Nanobody variants against a Bacillales PRD domain-containing protein

The target was a PRD domain-containing protein from Bacillales, possibly a single domain of it. The site was a mostly helical surface with both hydrophobic and polar patches.

Target sequence: MDATLKERVDLLHDTNQINDEIYHRLPGIFDEVEKYLDVILTEENAGSFASHVSVALQRISENNPVTEISDELKSVIEANPKYYQFAKEVLSAGSLNVDAEAAFITLYFCLLTGEENA

Starting nanobody (VHH): EVQLVESGGGLVQPGGSLRLSCAASGRTFMIAYMAWYRQAPGKGRELVAGITSGGSTYYADSVKGRFTISRDNAKNTLYLQMNSLRPEDTAVYYCAAGLSQLSSISSVGVDLVDYWGQGTLVTVSS

A model of the two together, with the target as the first chain:
Amino acid sequence: MDATLKERVDLLHDTNQINDEIYHRLPGIFDEVEKYLDVILTEENAGSFASHVSVALQRISENNPVTEISDELKSVIEANPKYYQFAKEVLSAGSLNVDAEAAFITLYFCLLTGEENA
Amino acid sequence: EVQLVESGGGLVQPGGSLRLSCAASGRTFMIAYMAWYRQAPGKGRELVAGITSGGSTYYADSVKGRFTISRDNAKNTLYLQMNSLRPEDTAVYYCAAGLSQLSSISSVGVDLVDYWGQGTLVTVSS
């Protein structure tokens, strides 16, 4: 994990936005995202993504994922089905429905790669 | 991307009132919360007031009872009504937007804000 992104993740943990389990999982998650998308994650390109993934995982851990997918995000996931499936794998927590959380993460994957079609 | 444009700043006498506006444009569906920060000369940015997309509000102790944050969802516009203004309220006021639903707006420093406006100057002086 890049040192500048680690500072952001440390801040999320220190301010109780994420629990210890999520804090320790994030380096592995970011490594998988870098490999899948063939990108390097830094504070400059991925600060907002890192925060969003982190707090989405926290909502999931509390059995309280978001449930609505905006019309804008519906278009994004229809155009990017492989990114959408990978986002679900990144967020997976057993049988809990993470569809809406993954839809938002799909948009971040597009922004990180500069692509709208996976 | 989200763009934020503030307006409504100016010179006002102590005890007076101003209303700040922040127009949001672009992918506004991504916004989980909006807030007003301020920065006095030579100081860091401090949180003044915040509002979540669900309507929950936060106010710094220094402005409680004098300032009111609100939003007009139809116009994608955030407001700050500032009453009973004091010289210590003099600052550049910044509109801020965050894309992540945080457990508390008040525990978030400036480092976790996703988008900033350019700021609007409020001067409270006789």

All structures and outcomes were computed rather than measured, with each replacement's effect inferred from the predicted interface. Residues were numbered sequentially along each chain, without an antibody scheme.

In the starting design, the first lead, CDR1 residues F29 and M30 rested around target L107. CDR3 residues 99 to 103 reached target Q17, S51, H52 and R59, while binder L112 and D114 lay near target L12 and S48, respectively.

1. S103D+V108K was predicted to be deleterious. Binder S103 had hydrogen-bonded to target Q17, which V108 only grazed, and the new design could not be placed reliably. Aspartate may have been repelled by nearby target E62, though the lysine could also have contributed.

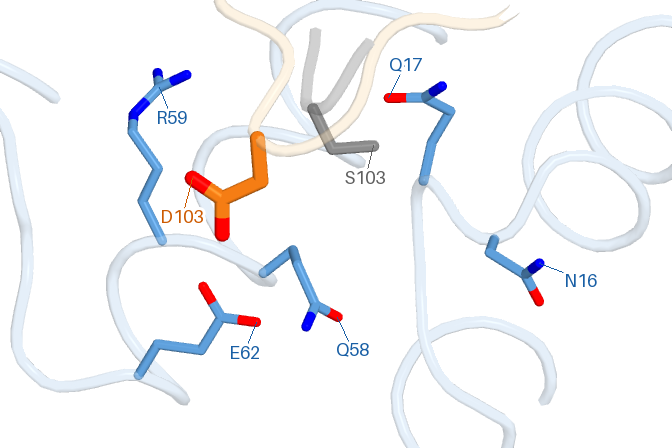
S103D near target Q17 and E62, with the old side chain gray, the new one orange and target residues blue. The close-ups each come from a single predicted structure, whose polar contacts are dashed; only those that persist from model to model count as bonds in the text.

2. With D111Y+L112I, computed binding went down. Binder L112 had nestled against target R8, L11 and L12, with D111 at the edge of that patch. The variant's pose was uncertain, leaving either a poorly fitting branched isoleucine or a bulky tyrosine as a possible cause.

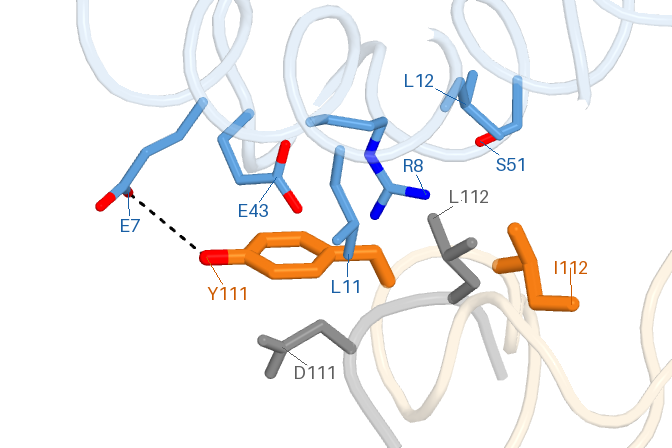
D111Y+L112I beside target R8, L11 and L12.

3. S100L+S103R gave a large predicted loss. Binder S100 had sat against target S51 and hydrogen-bonded to the H52 backbone, while S103 had bonded to target Q17. No dependable complex emerged. Leucine is larger than serine and lacks its hydroxyl, which may have mattered so close to a target helix.

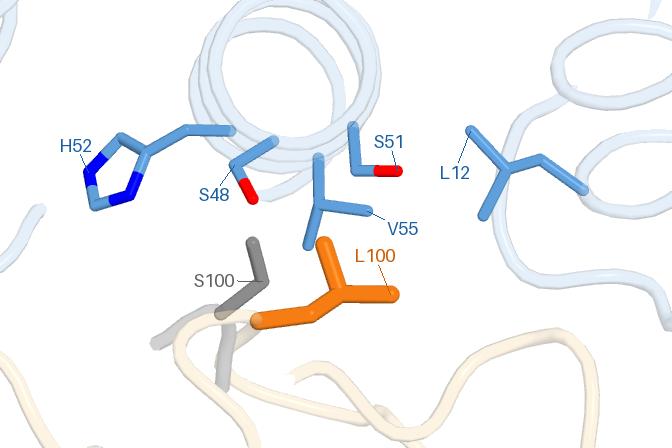
S100L among target S48, S51, H52 and V55.

4. L112E+D114H was predicted to impair binding severely. It put a charge where binder L112 had met target L11 and L12, and removed the carboxylate that had hydrogen-bonded to target S48. Either change could explain why no convincing pose was found.

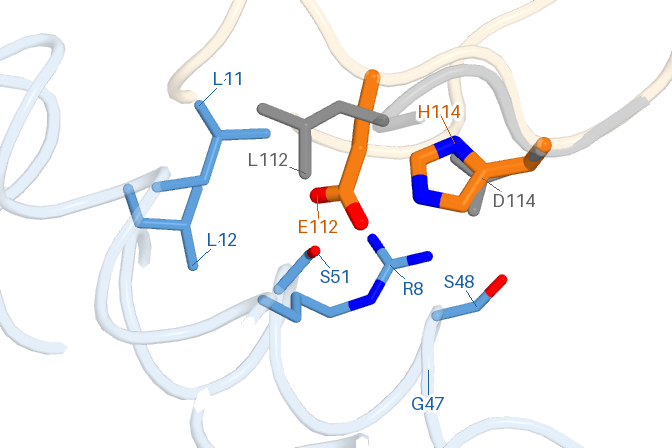
L112E+D114H laid onto the earlier design's pose, near target R8, L11, L12 and S48.

5. S103R+G109T was predicted to be beneficial and became the current lead. Binder R103 kept the backbone hydrogen bond to target Q17, lay along that residue, bonded to the target N16 backbone and formed a salt bridge with E62. Binder T109 merely brushed target L11. The long, cationic arginine seemed the likelier contributor, although it was not tested alone. Its fit here also pointed to S100L as the problem in design 3.

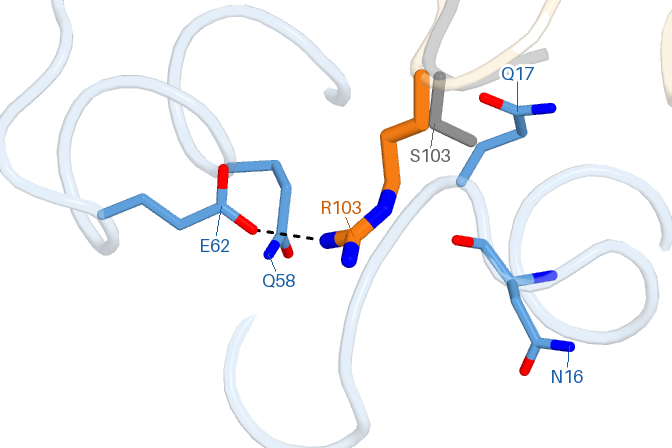
S103R with target N16, Q17, Q58 and E62.

6. For F29K+Q101A, computed binding fell steeply. Binder F29 had leaned on target E72, L73 and L107, and Q101 had hydrogen-bonded through its backbone to target R59. The variant had no trustworthy placement. Since alanine retains that backbone, exchanging an aromatic ring for a charge beside target leucines seemed the more probable cause.

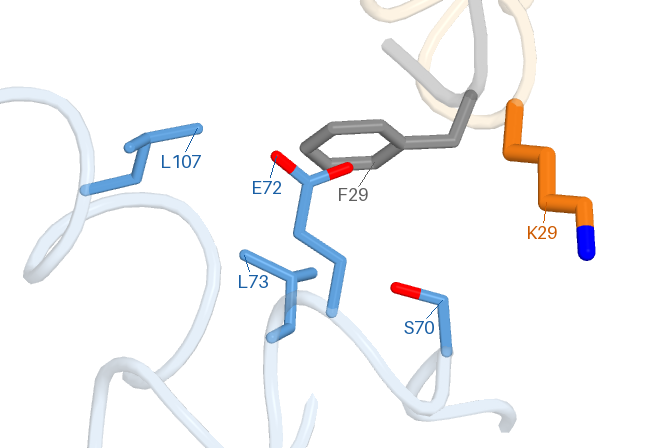
F29K beside target E72, L73 and L107.

7. S100T+L102Y produced a large predicted gain and joined S103R+G109T in the current lead. Binder T100 preserved the hydrogen bond to the target H52 backbone while packing against S51, H52 and V55. Binder Y102 retained leucine's contacts with target Q17 and V55, reached L12 and S51, and hydrogen-bonded to S51. Binder L112 also gained contact with target R8. Both replacements plausibly filled space while offering a hydroxyl, but their shares could not be separated.

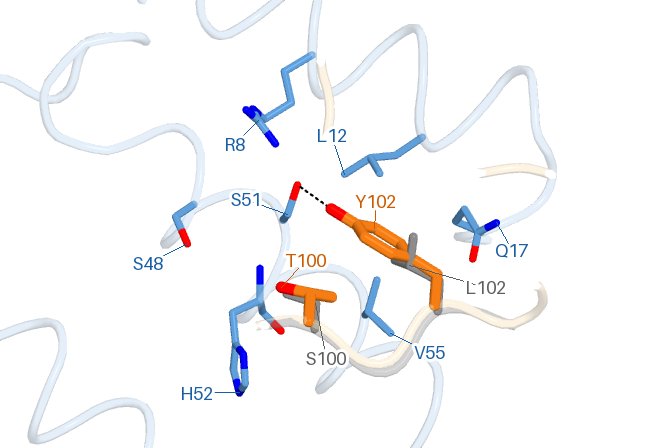
S100T+L102Y among target L12, Q17, S51, H52 and V55.

8. R27S+R103G was predicted to impair binding. Binder S27 lost arginine's salt bridge to target E116. Binder G103 kept only the backbone bond to target Q17, giving up N16 and E62, and binder S107 no longer bonded to Q17. Losing charge pairs probably accounted for the decline.

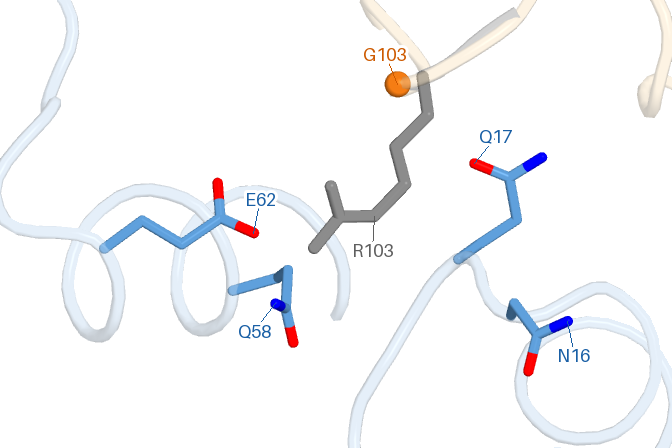
R103G near target N16, Q17 and E62.

9. M30F+T100L was predicted to be strongly deleterious. Binder M30 had rested on target F104 and L107, and T100 had fitted against target S51, H52 and V55. The new complex was too uncertain to interpret. Leucine at 100 echoed design 3, although the rigid phenylalanine may have added to the cost.

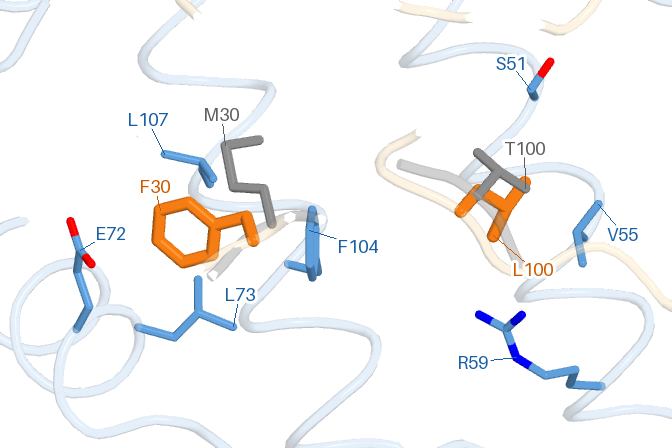
M30F+T100L with target S51, V55, F104 and L107.

10. With R27H+Y102E, computed binding dropped sharply, and no reliable pose remained. The binder lost the arginine that had paired with target E116 and the ring that had lain against target L12 and V55. Burying glutamate beside those nonpolar residues was probably costly, but its effect was not isolated.

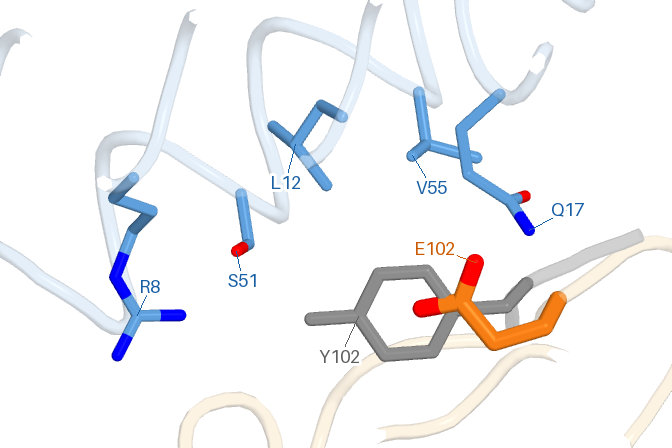
Y102E laid onto the earlier design's pose, near target L12, Q17, S51 and V55.

11. F29L+T100L led to a large predicted loss. It removed the binder's ring beside target L73 and L107, along with the hydroxyl facing the target H52 backbone, and left the pose unresolved. Leucine at 100 had now fared badly with three different partners, suggesting that it did not fit there.

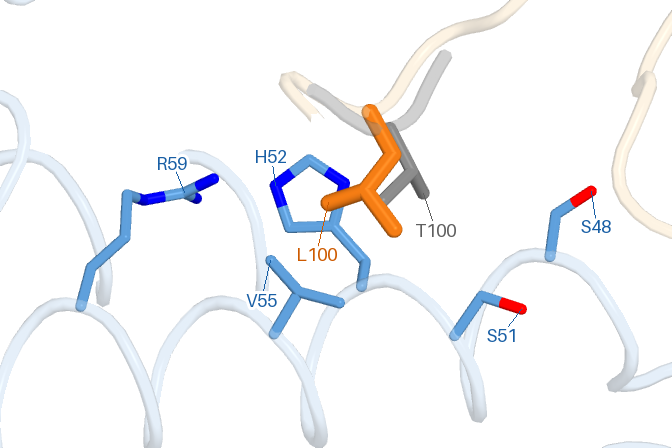
T100L beside target S51, H52 and V55.

12. T100G+L112E was predicted to impair binding greatly. Glycine had no side chain to take over threonine's contacts with target S51, H52 and V55, and glutamate seemed ill-suited to target L11 and L12, despite nearby R8. This reading rested on the old contacts, since the variant could not be confidently positioned.

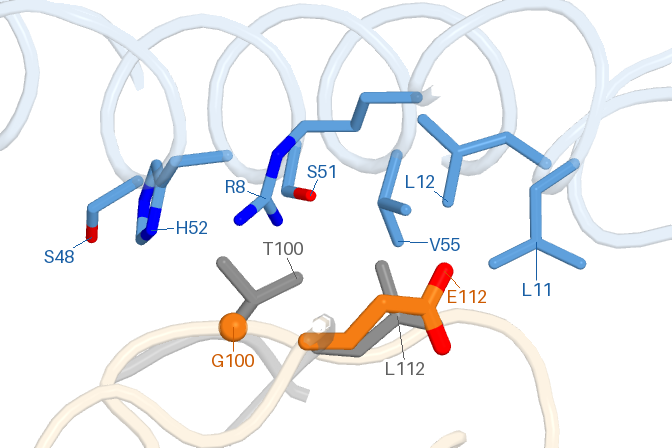
T100G+L112E laid onto the earlier design's pose, with target L11, L12, S51 and H52.

13. For F29H+R103Y, computed binding went down. Binder H29 only skimmed target E72 and lost L73 and L107. Binder Y103 kept target Q17 and touched Q58 and E62, but a hydrogen bond replaced the E62 salt bridge. Binder S107 also lost its bond to target Q17. A new salt bridge from binder R27 to target E72, and contact from binder M30 to target L73, apparently did not compensate.

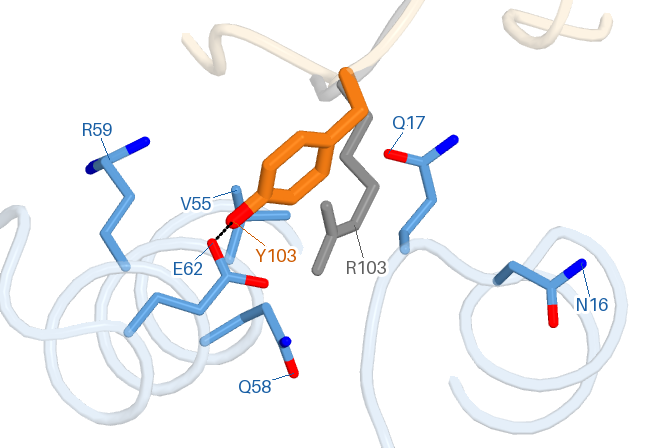
R103Y among target Q17, Q58 and E62.

14. T100D+L112E was predicted to be highly deleterious, with no credible pose. Carboxylates replaced binder side chains that had packed against target V55 and the L11 and L12 patch. Stripping water from those charges would probably have been expensive, though neither replacement could be blamed alone.

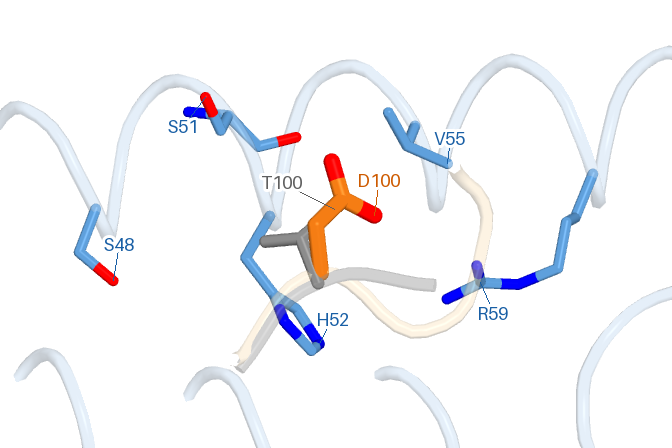
T100D laid onto the earlier design's pose, near target S51, H52 and V55.

15. T100Q+R103S brought a large predicted loss. Binder Q100 hydrogen-bonded to target H52 and the S48 backbone but lost V55 and the H52 backbone bond. Binder L99 lost its own bond to H52, and Y102 its packing against target S51, suggesting that the longer glutamine disturbed the loop. Binder S103 held target Q17 but reached neither N16 nor E62. New contact between binder M30 and target Y108 did not offset these changes.

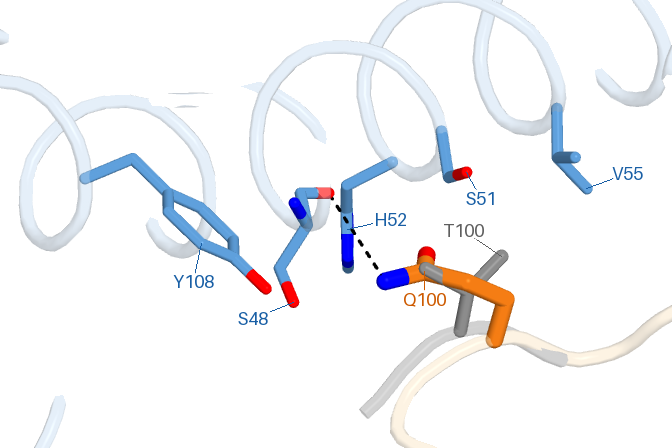
T100Q with target S48, S51, H52 and V55.

16. M30W+S107H lowered computed binding. Binder W30 kept target F104 and L107 and extended to Y108 and L111, whereas binder H107 lost serine's hydrogen bond to target Q17. The lost bond may have outweighed the broader packing, but the contacts did not settle the cause.

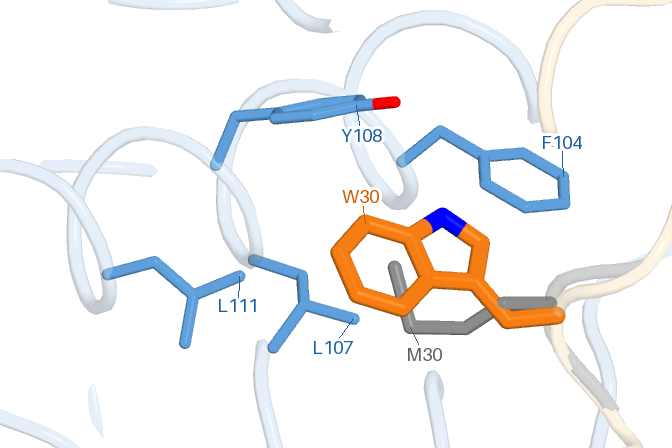
M30W beside target F104, L107, Y108 and L111.

17. T100S+R103G was predicted to be deleterious. Binder S100 still bonded to the target H52 backbone but lacked threonine's packing, and G103 retained only its backbone bond to target Q17. Because design 8 also carried R103G and declined, the cost of removing threonine's methyl group remained unclear.

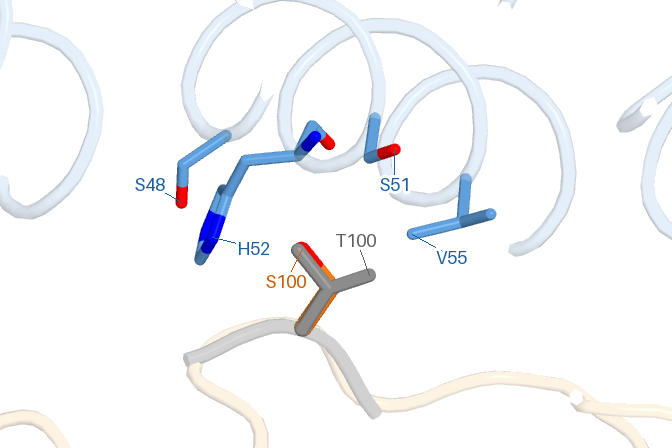
T100S near target S51, H52 and V55.

18. With L99G+Y102R, computed binding went far down, and the pose became uncertain. Binder L99 had bonded to target H52 through its backbone, which glycine could in principle still do, although it may have loosened the loop. Arginine put a charge where binder Y102 had met target L12 and V55, recalling design 10.

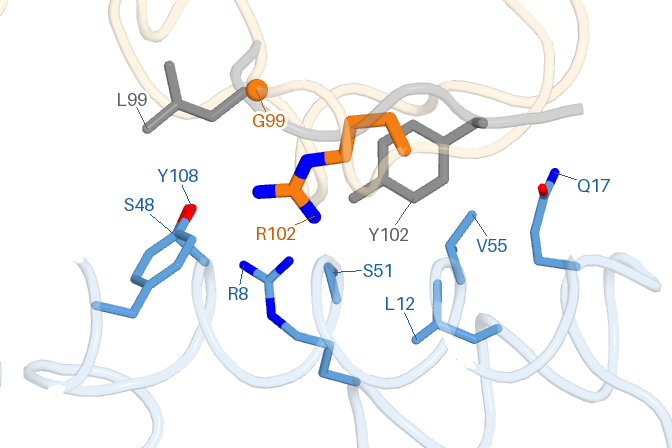
L99G+Y102R laid onto the earlier design's pose, with target L12, Q17, S51 and V55.

The best design overall was design 7, carrying S100T+L102Y+S103R+G109T, with a confidently modelled interface and a large predicted gain over the start.

Final sequence: EVQLVESGGGLVQPGGSLRLSCAASGRTFMIAYMAWYRQAPGKGRELVAGITSGGSTYYADSVKGRFTISRDNAKNTLYLQMNSLRPEDTAVYYCAAGLTQYRSISSVTVDLVDYWGQGTLVTVSS

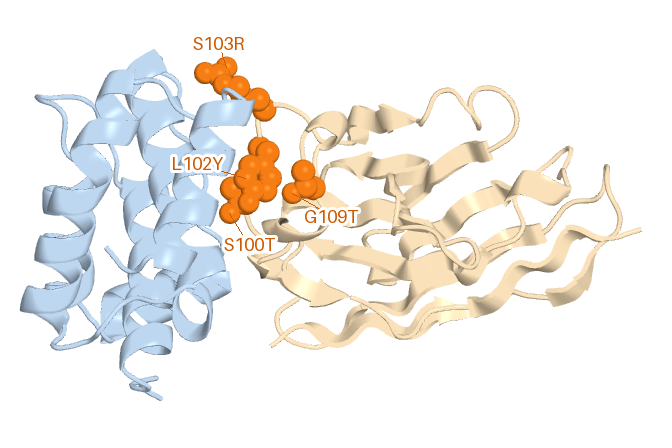
The whole final complex, with the target pale blue, the binder pale orange and side chains differing from the start as orange spheres.

The predictions favored an interface centered on CDR3, though paired replacements made each position's preference an inference. Binder position 100 suited a small hydroxyl side chain, with threonine packing against target S51, H52 and V55. Position 102 suited tyrosine, covering target L12 and V55 while bonding to S51, and position 103 suited arginine, spanning target N16, Q17 and E62.

Around that center, they favored keeping hydrophobic F29 and M30 on the patch of target L73, F104 and L107, and binder L112 against target R8, L11 and L12. Polar support came from binder R27, S107 and D114, paired with target E116, Q17 and S48, respectively, and from the backbones of binder L99, Q101 and D111. The predictions disfavored designs with larger side chains, aspartate or glycine at 100, charges at 29, 102 or 112, or loss of the arginine at 103.